# A nanobody against a DUF4397 domain, one mutant at a time

Our target is a DUF4397 domain-containing protein from Actinomycetes, possibly a single domain of it. The site we will look at consists mostly of beta strands, with a few loop residues alongside, and it mixes hydrophobic, polar and charged side chains.

Here is the target: MTQLEIIRVSRLTGSLVPMSVWIDSQQVGTLGSGGSLKHIVTPGVHRVACGLDQAGSKAGAEEFDVSAGRRLVIVVSLSKWNGKPSFSAEYA

And here is our starting nanobody: EVQLVESGGGQVETGGSLRLSCQASGSISSIIFMAWFRQRPGKEREFVATIEIDDGSATYGSSVKGRFTISRDNAKSTVYLQMNSLKPEDTAVYYCYANYSGRGSWGQGTQVTVSS

The predicted pose of the binder on its target:
């Protein structure tokens, strides 16, 4: 099956502020520091957005093309300066 | 491109200690932070610790705080994970991760087994 796996790296000391995760404009969950989630997707391009608040317009987002039958692992780190997400992707 | 090689895994008794190493090579000047993750049997990969390369500040997962210490040796381009007071639930494959210029690299992993 085709999946996205989203992993949150903590770079902020002591903070437990949840990170909301959206895939294709649907909130699929929240991740605490060090948390991860998997989400089944169709093959093709999907938009992944993350942020520390409920409003998606303040979050960063990036599109990823996911190959059929693969699991794309996306590690998200939040900037310690402004909280903007940085995405790095690699197949499992 | 950054390549990562983990070492130092093995079998140890409950209460024991191990030190993992992760040596980086390639475009190492571009590394922003390095981290350790682990995957326990039947579980998803989880965050263990992070170290910022610029100032050495560290962050830990709640299950390892107080027992594990992440550190760096700039001269050897190596990050360490000192694991003390090990428990059977620390049994996992431990993965090194490096973030650089909006990209990431993973090591192959090193097995840690804590016997009761």

Every structure and outcome here is computed rather than measured. Numbering is sequential along each chain, with no antibody scheme. Each mutant is made from the best design so far, the incumbent, and compared with it.

## Around the CDR loops

We begin in the binder's CDR2, with S57->R. The starting design cannot be placed reliably on the target, so we cannot say what this serine touches. With S57->R, the binder likely ranks alongside the incumbent. Its placement remains uncertain, and the long, positive side chain brings no evident benefit. We keep the serine.

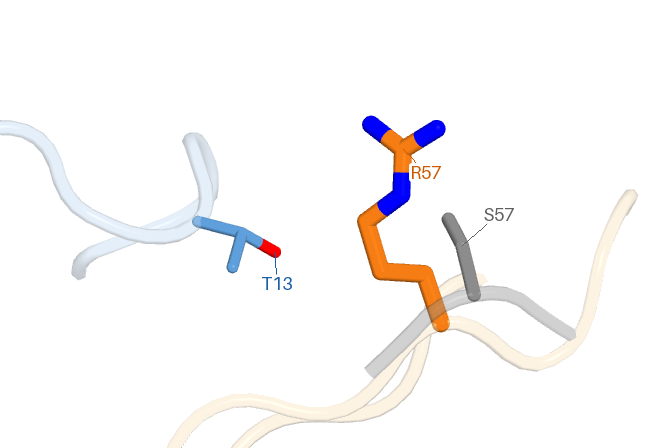
Binder mutation S57->R is shown with target T13, with the old side chain in gray, the new one in orange and the target in blue. Here and below, any dashes link polar atoms that lie close in one sampled model; some don't hold up in repeat predictions, and the text doesn't count them.

Next come two mutations together, F33->I in CDR1 and E52->K in CDR2, both at residues with no established partners. Relative to the incumbent, the pair seems to disfavor complex formation. No dependable structure emerges, and since we have both removed a ring and reversed a charge, we cannot divide the blame. Neither is kept.

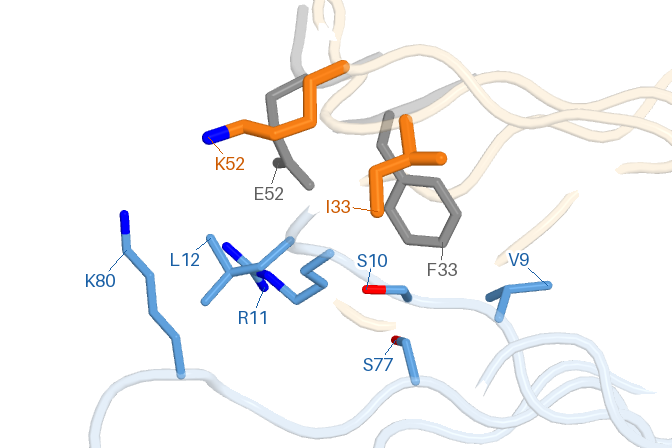
Binder mutations F33->I and E52->K are shown with target V9, S10, R11, L12, S77 and K80.

Now take Y97->S in CDR3, where the tyrosine's contacts are likewise unknown. Computationally, this mutant binds less favorably than the incumbent. We have no trustworthy contacts for the serine either, though losing a broad ring may mean losing useful packing. The tyrosine stays.

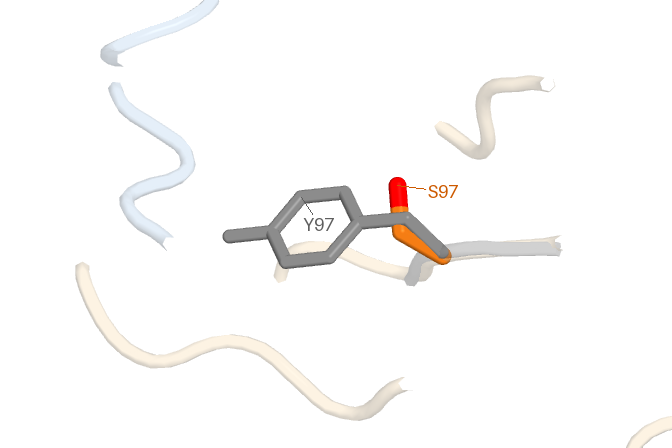
Binder mutation Y97->S is shown with the old binder overlaid on the new pose and no target residue near enough to draw.

What about Y97->H, at the same position? The predicted verdict is a neutral change. The binding arrangement is still unresolved, but histidine keeps a flat aromatic ring where serine does not, which may be why it is tolerated. A tie leaves the incumbent in place.

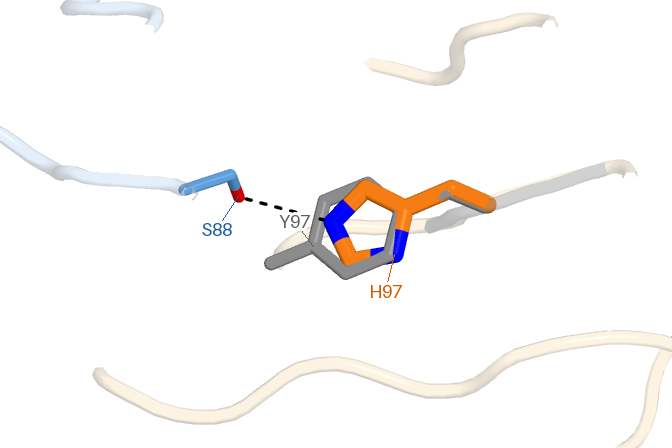
Binder mutation Y97->H is shown with target S88, the old binder overlaid on the new pose.

Staying in CDR3, we combine Y97->E with S105->R, again with no known contacts to go on. The binder now likely ranks below the incumbent, and it finds no convincing placement. Loss of the ring would fit what we have just seen, but either new charge could also be responsible. We drop both.

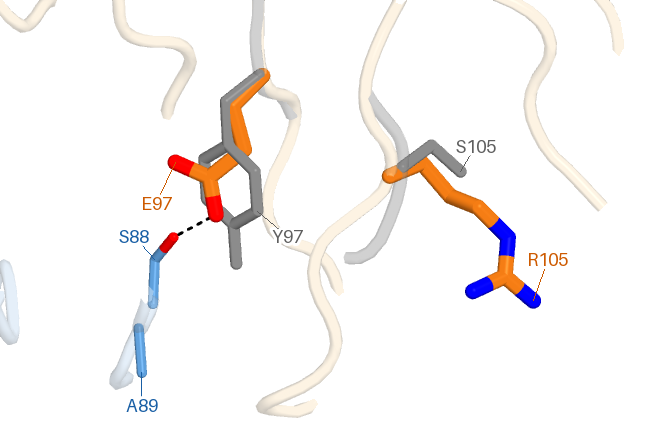
Binder mutations Y97->E and S105->R are shown with target S88 and A89, the old binder overlaid on the new pose.

Here is F33->I on its own, with the phenylalanine's partners still undefined. Relative to the incumbent, it seems to disfavor the complex. There are no reliable contacts to inspect, but we learn that this mutation is costly even without E52->K. Perhaps a branched aliphatic group cannot stand in for a larger, flat ring. We keep F33.

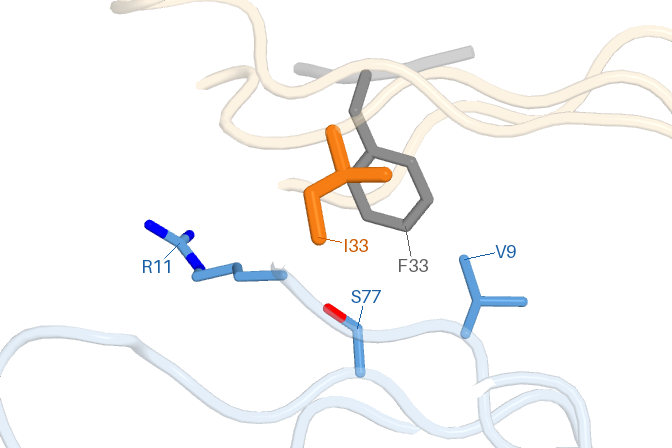
Binder mutation F33->I is shown with target V9, R11 and S77.

Back in CDR2, D55->S replaces an aspartate whose surroundings we cannot assign. In the calculation, this mutant binds less favorably than the incumbent. Its position on the target is also uncertain, so contacts offer no explanation. We are still working from the starting design.

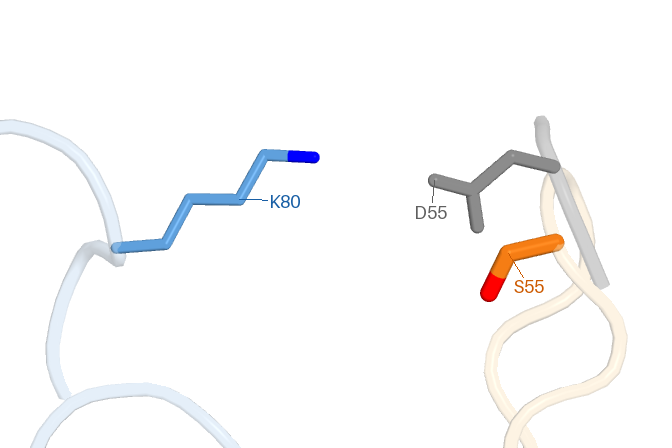
Binder mutation D55->S is shown with target K80.

## CDR2 and the middle of CDR3

The next mutant pairs E52->D, which shortens an acid in CDR2, with G102->R, which adds a long basic side chain to CDR3. Neither old residue has contacts we can trust. The predicted verdict is a large improvement.

Now we have an interface to read. Binder D52 forms a salt bridge with target R11, and binder R102 forms one with target E62. Complementary charges at separate points plausibly fix the nanobody's orientation, although this mutant alone cannot tell us which mutation deserves the credit. Both go into the new incumbent.

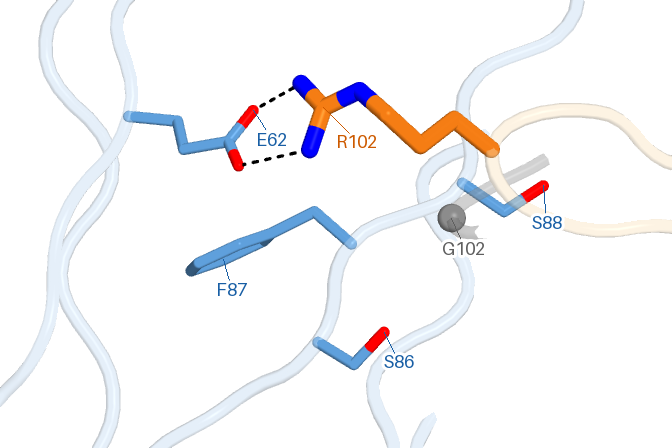
Binder mutation G102->R is shown with target E62, S86, F87 and S88.

From there we make R102->Q, replacing the partner of target E62 with a neutral amide. With glutamine, the binder likely ranks below the incumbent. The salt bridge is gone, and Q102 only grazes target S86, F87 and S88. Binder G104 loses its backbone hydrogen bond to target E90, binder W106 gives up packing against target I7 and gains it against E90, and binder T50 gains a hydrogen bond to the backbone of target S10. Those gains apparently cannot make up for the losses, so arginine stays.

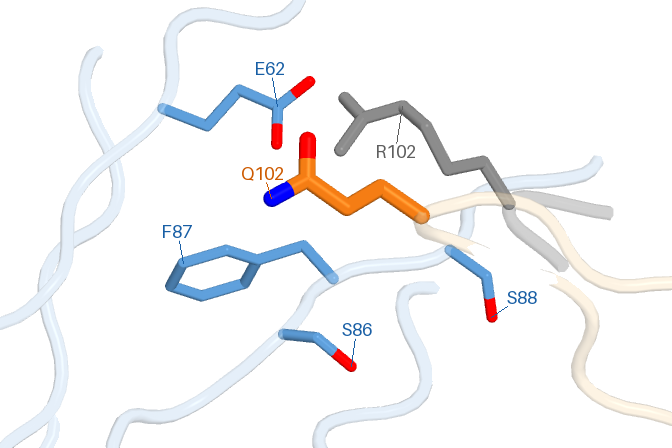
Binder mutation R102->Q is shown with target E62, S86, F87 and S88.

Now consider A58->T in CDR2, where the alanine just brushes target T13. Relative to the incumbent, this seems to favor complex formation. Yet threonine makes the same glancing contact, so the local picture does not explain it.

Look farther away: binder T59 now rests against target S10, the backbone of binder S101 hydrogen-bonds to target S88, and binder W106 hydrogen-bonds to target E90. Binder Y97 loses its hydrogen bond to target S88. The beta-branched threonine may adjust how the whole nanobody sits. We carry T58 forward.

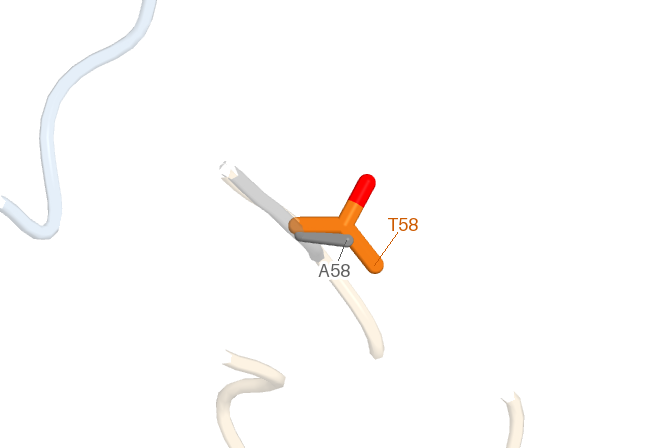
Binder mutation A58->T is shown with no target residue near enough to draw.

Next is R102->F. In this incumbent, the arginine pairs with target E62 and shares a backbone-to-backbone hydrogen bond with target A89. Computationally, the phenylalanine mutant binds far less favorably, and it no longer has a well-defined placement. A hydrophobic ring offers bulk but no charge to answer the glutamate, which probably accounts for the loss. We keep R102.

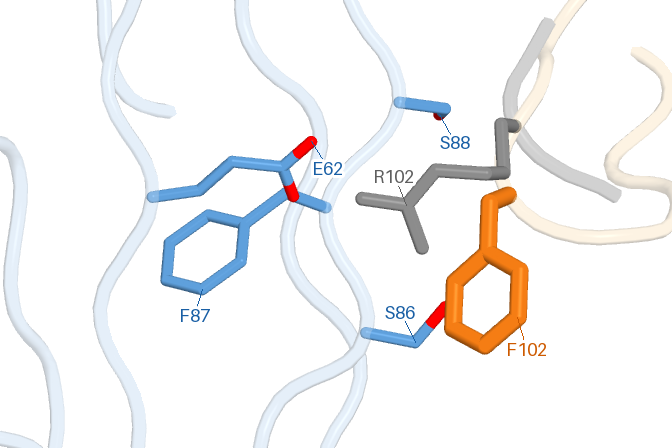
Binder mutation R102->F is shown with target E62, S86, F87 and S88.

With D52->E, we restore the original residue where aspartate has been pairing with target R11. The prediction is an improvement. Glutamate makes the same salt bridge, and its extra methylene may let it meet the arginine with better geometry. This also suggests that G102->R drove the earlier double mutant's gain. The new incumbent has E52, T58 and R102.

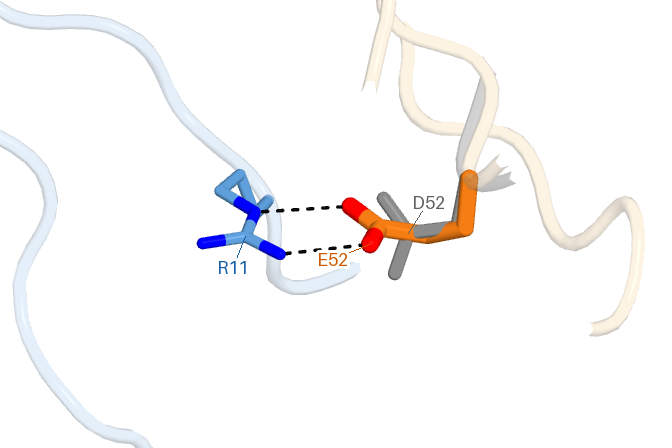
Binder mutation D52->E is shown with target R11.

## Along the target's strands and the loop at R11

Farther along CDR3, G104->E replaces a glycine whose backbone hydrogen-bonds to target E90. With this mutation, the binder likely ranks far below the incumbent, and we lose any dependable picture of the complex. The new side chain may crowd the strands, repel target E90 or disturb a backbone shape that suits glycine. We cannot separate those possibilities, and the glycine stays.

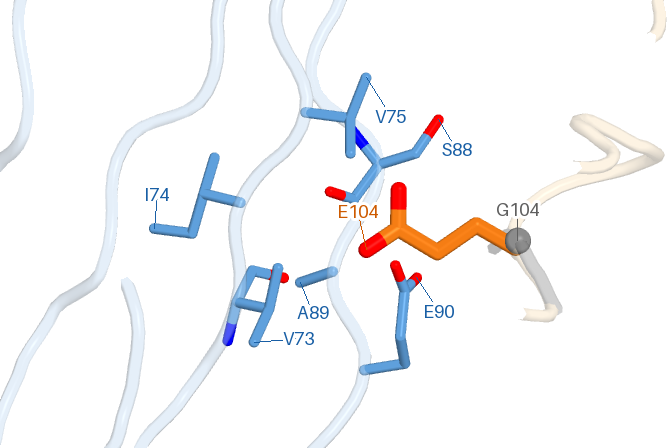
Binder mutation G104->E is overlaid on the earlier design's pose, with target V73, I74, V75, S88, A89 and E90.

Over in CDR2, T59->S removes a methyl group from a residue lying against target S10, R11 and L12. This seems to leave complex formation about where it was. Serine still contacts R11 and adds a hydrogen bond to the backbone of L12, so a polar contact may offset the lost packing. The incumbent keeps its threonine.

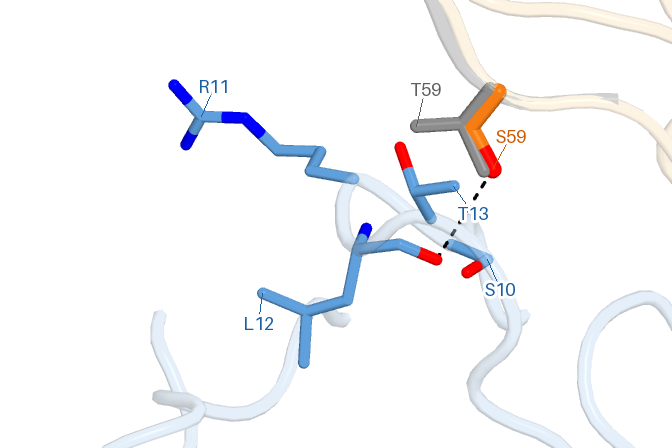
Binder mutation T59->S is shown with target S10, R11, L12 and T13.

In CDR1, F33->G removes the ring that sits against target V9 and R11. Computationally, this mutant binds far less favorably than the incumbent and cannot be placed with confidence. The ring probably covers the valine and the arginine's long side chain, while glycine would leave a gap and loosen the loop. Recall that isoleucine also falls short here in the starting design. F33 stays.

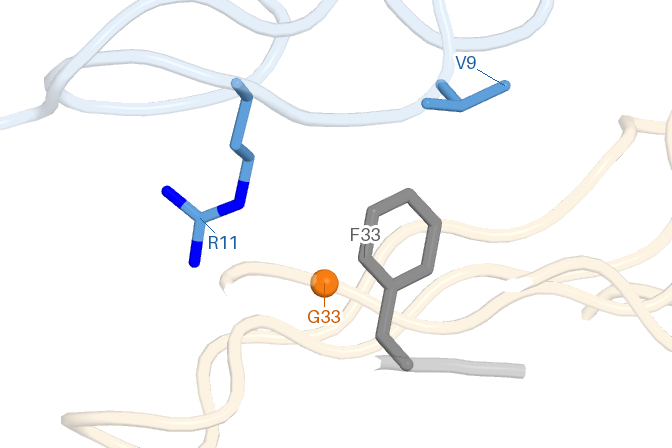
Binder mutation F33->G is shown with target V9 and R11.

We return to CDR3 for R102->Y, again replacing the residue that links to target E62 and the backbone of target A89. The predicted verdict is a large setback. Tyrosine only skims target F87. Binder Y97 regains its hydrogen bond to target S88, but binder R45 loses its salt bridge with target E5, and binder S101 and W106 lose their hydrogen bonds to target S88 and E90, respectively. Glutamine, phenylalanine and tyrosine all lack a positive charge, which is the simplest common explanation. The incumbent stands.

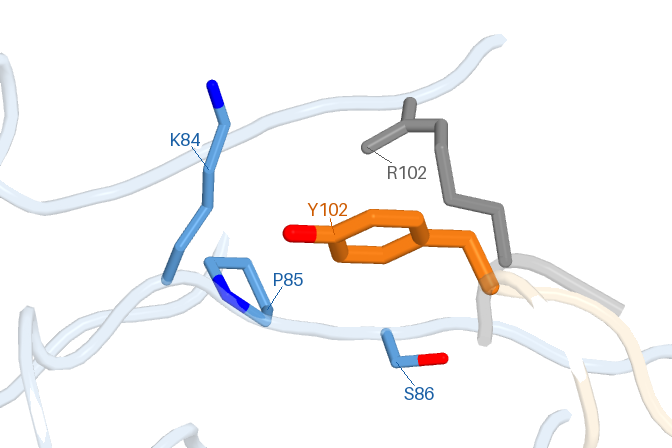
Binder mutation R102->Y is shown with target K84, P85 and S86, the old binder overlaid on the new pose.

## The whole interface

Our best design carries just A58->T and G102->R relative to the start. It is predicted to bind far better, with a confidently modelled interface.

Here is its sequence: EVQLVESGGGQVETGGSLRLSCQASGSISSIIFMAWFRQRPGKEREFVATIEIDDGSTTYGSSVKGRFTISRDNAKSTVYLQMNSLKPEDTAVYYCYANYSRRGSWGQGTQVTVSS

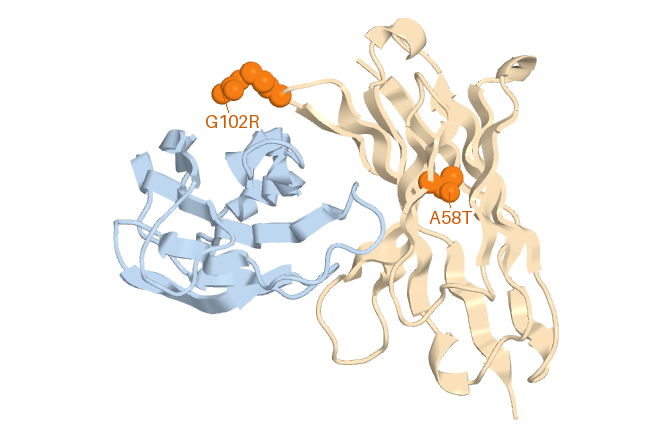
The final complex is shown with the target in pale blue, the binder in pale orange and the side chains that differ from the start as orange spheres.

So what does this target want? The predictions favor complementary charges: arginine at binder position 102 for target E62, and an acid at binder position 52, preferably glutamate, for target R11. They also favor phenylalanine at binder position 33, against target V9 and R11, and a CDR3 that lies close to the strands. There, binder N99 and S101 hydrogen-bond to target S88, R102 to target A89, and G104 to target E90. Binder Y97 rests on target V75, and the early mutants hint that a ring suits that position.

The framework takes part too, although no mutant tests it. Binder F37, F47 and W106 together cover target I7, V9, V73 and V75. Binder E44 and R45 form salt bridges with target K38 and E5, respectively, though each also sits near a like charge.

In CDR2, the predictions prefer threonine to alanine at 58, apparently for indirect reasons, and accept threonine or serine at 59. They argue against serine at 55, at least in the starting design. Above all, they favor binders that avoid stripping the ring from 33, putting glutamate in place of glycine at 104, or exchanging the arginine at 102 for a neutral residue, especially an aromatic one.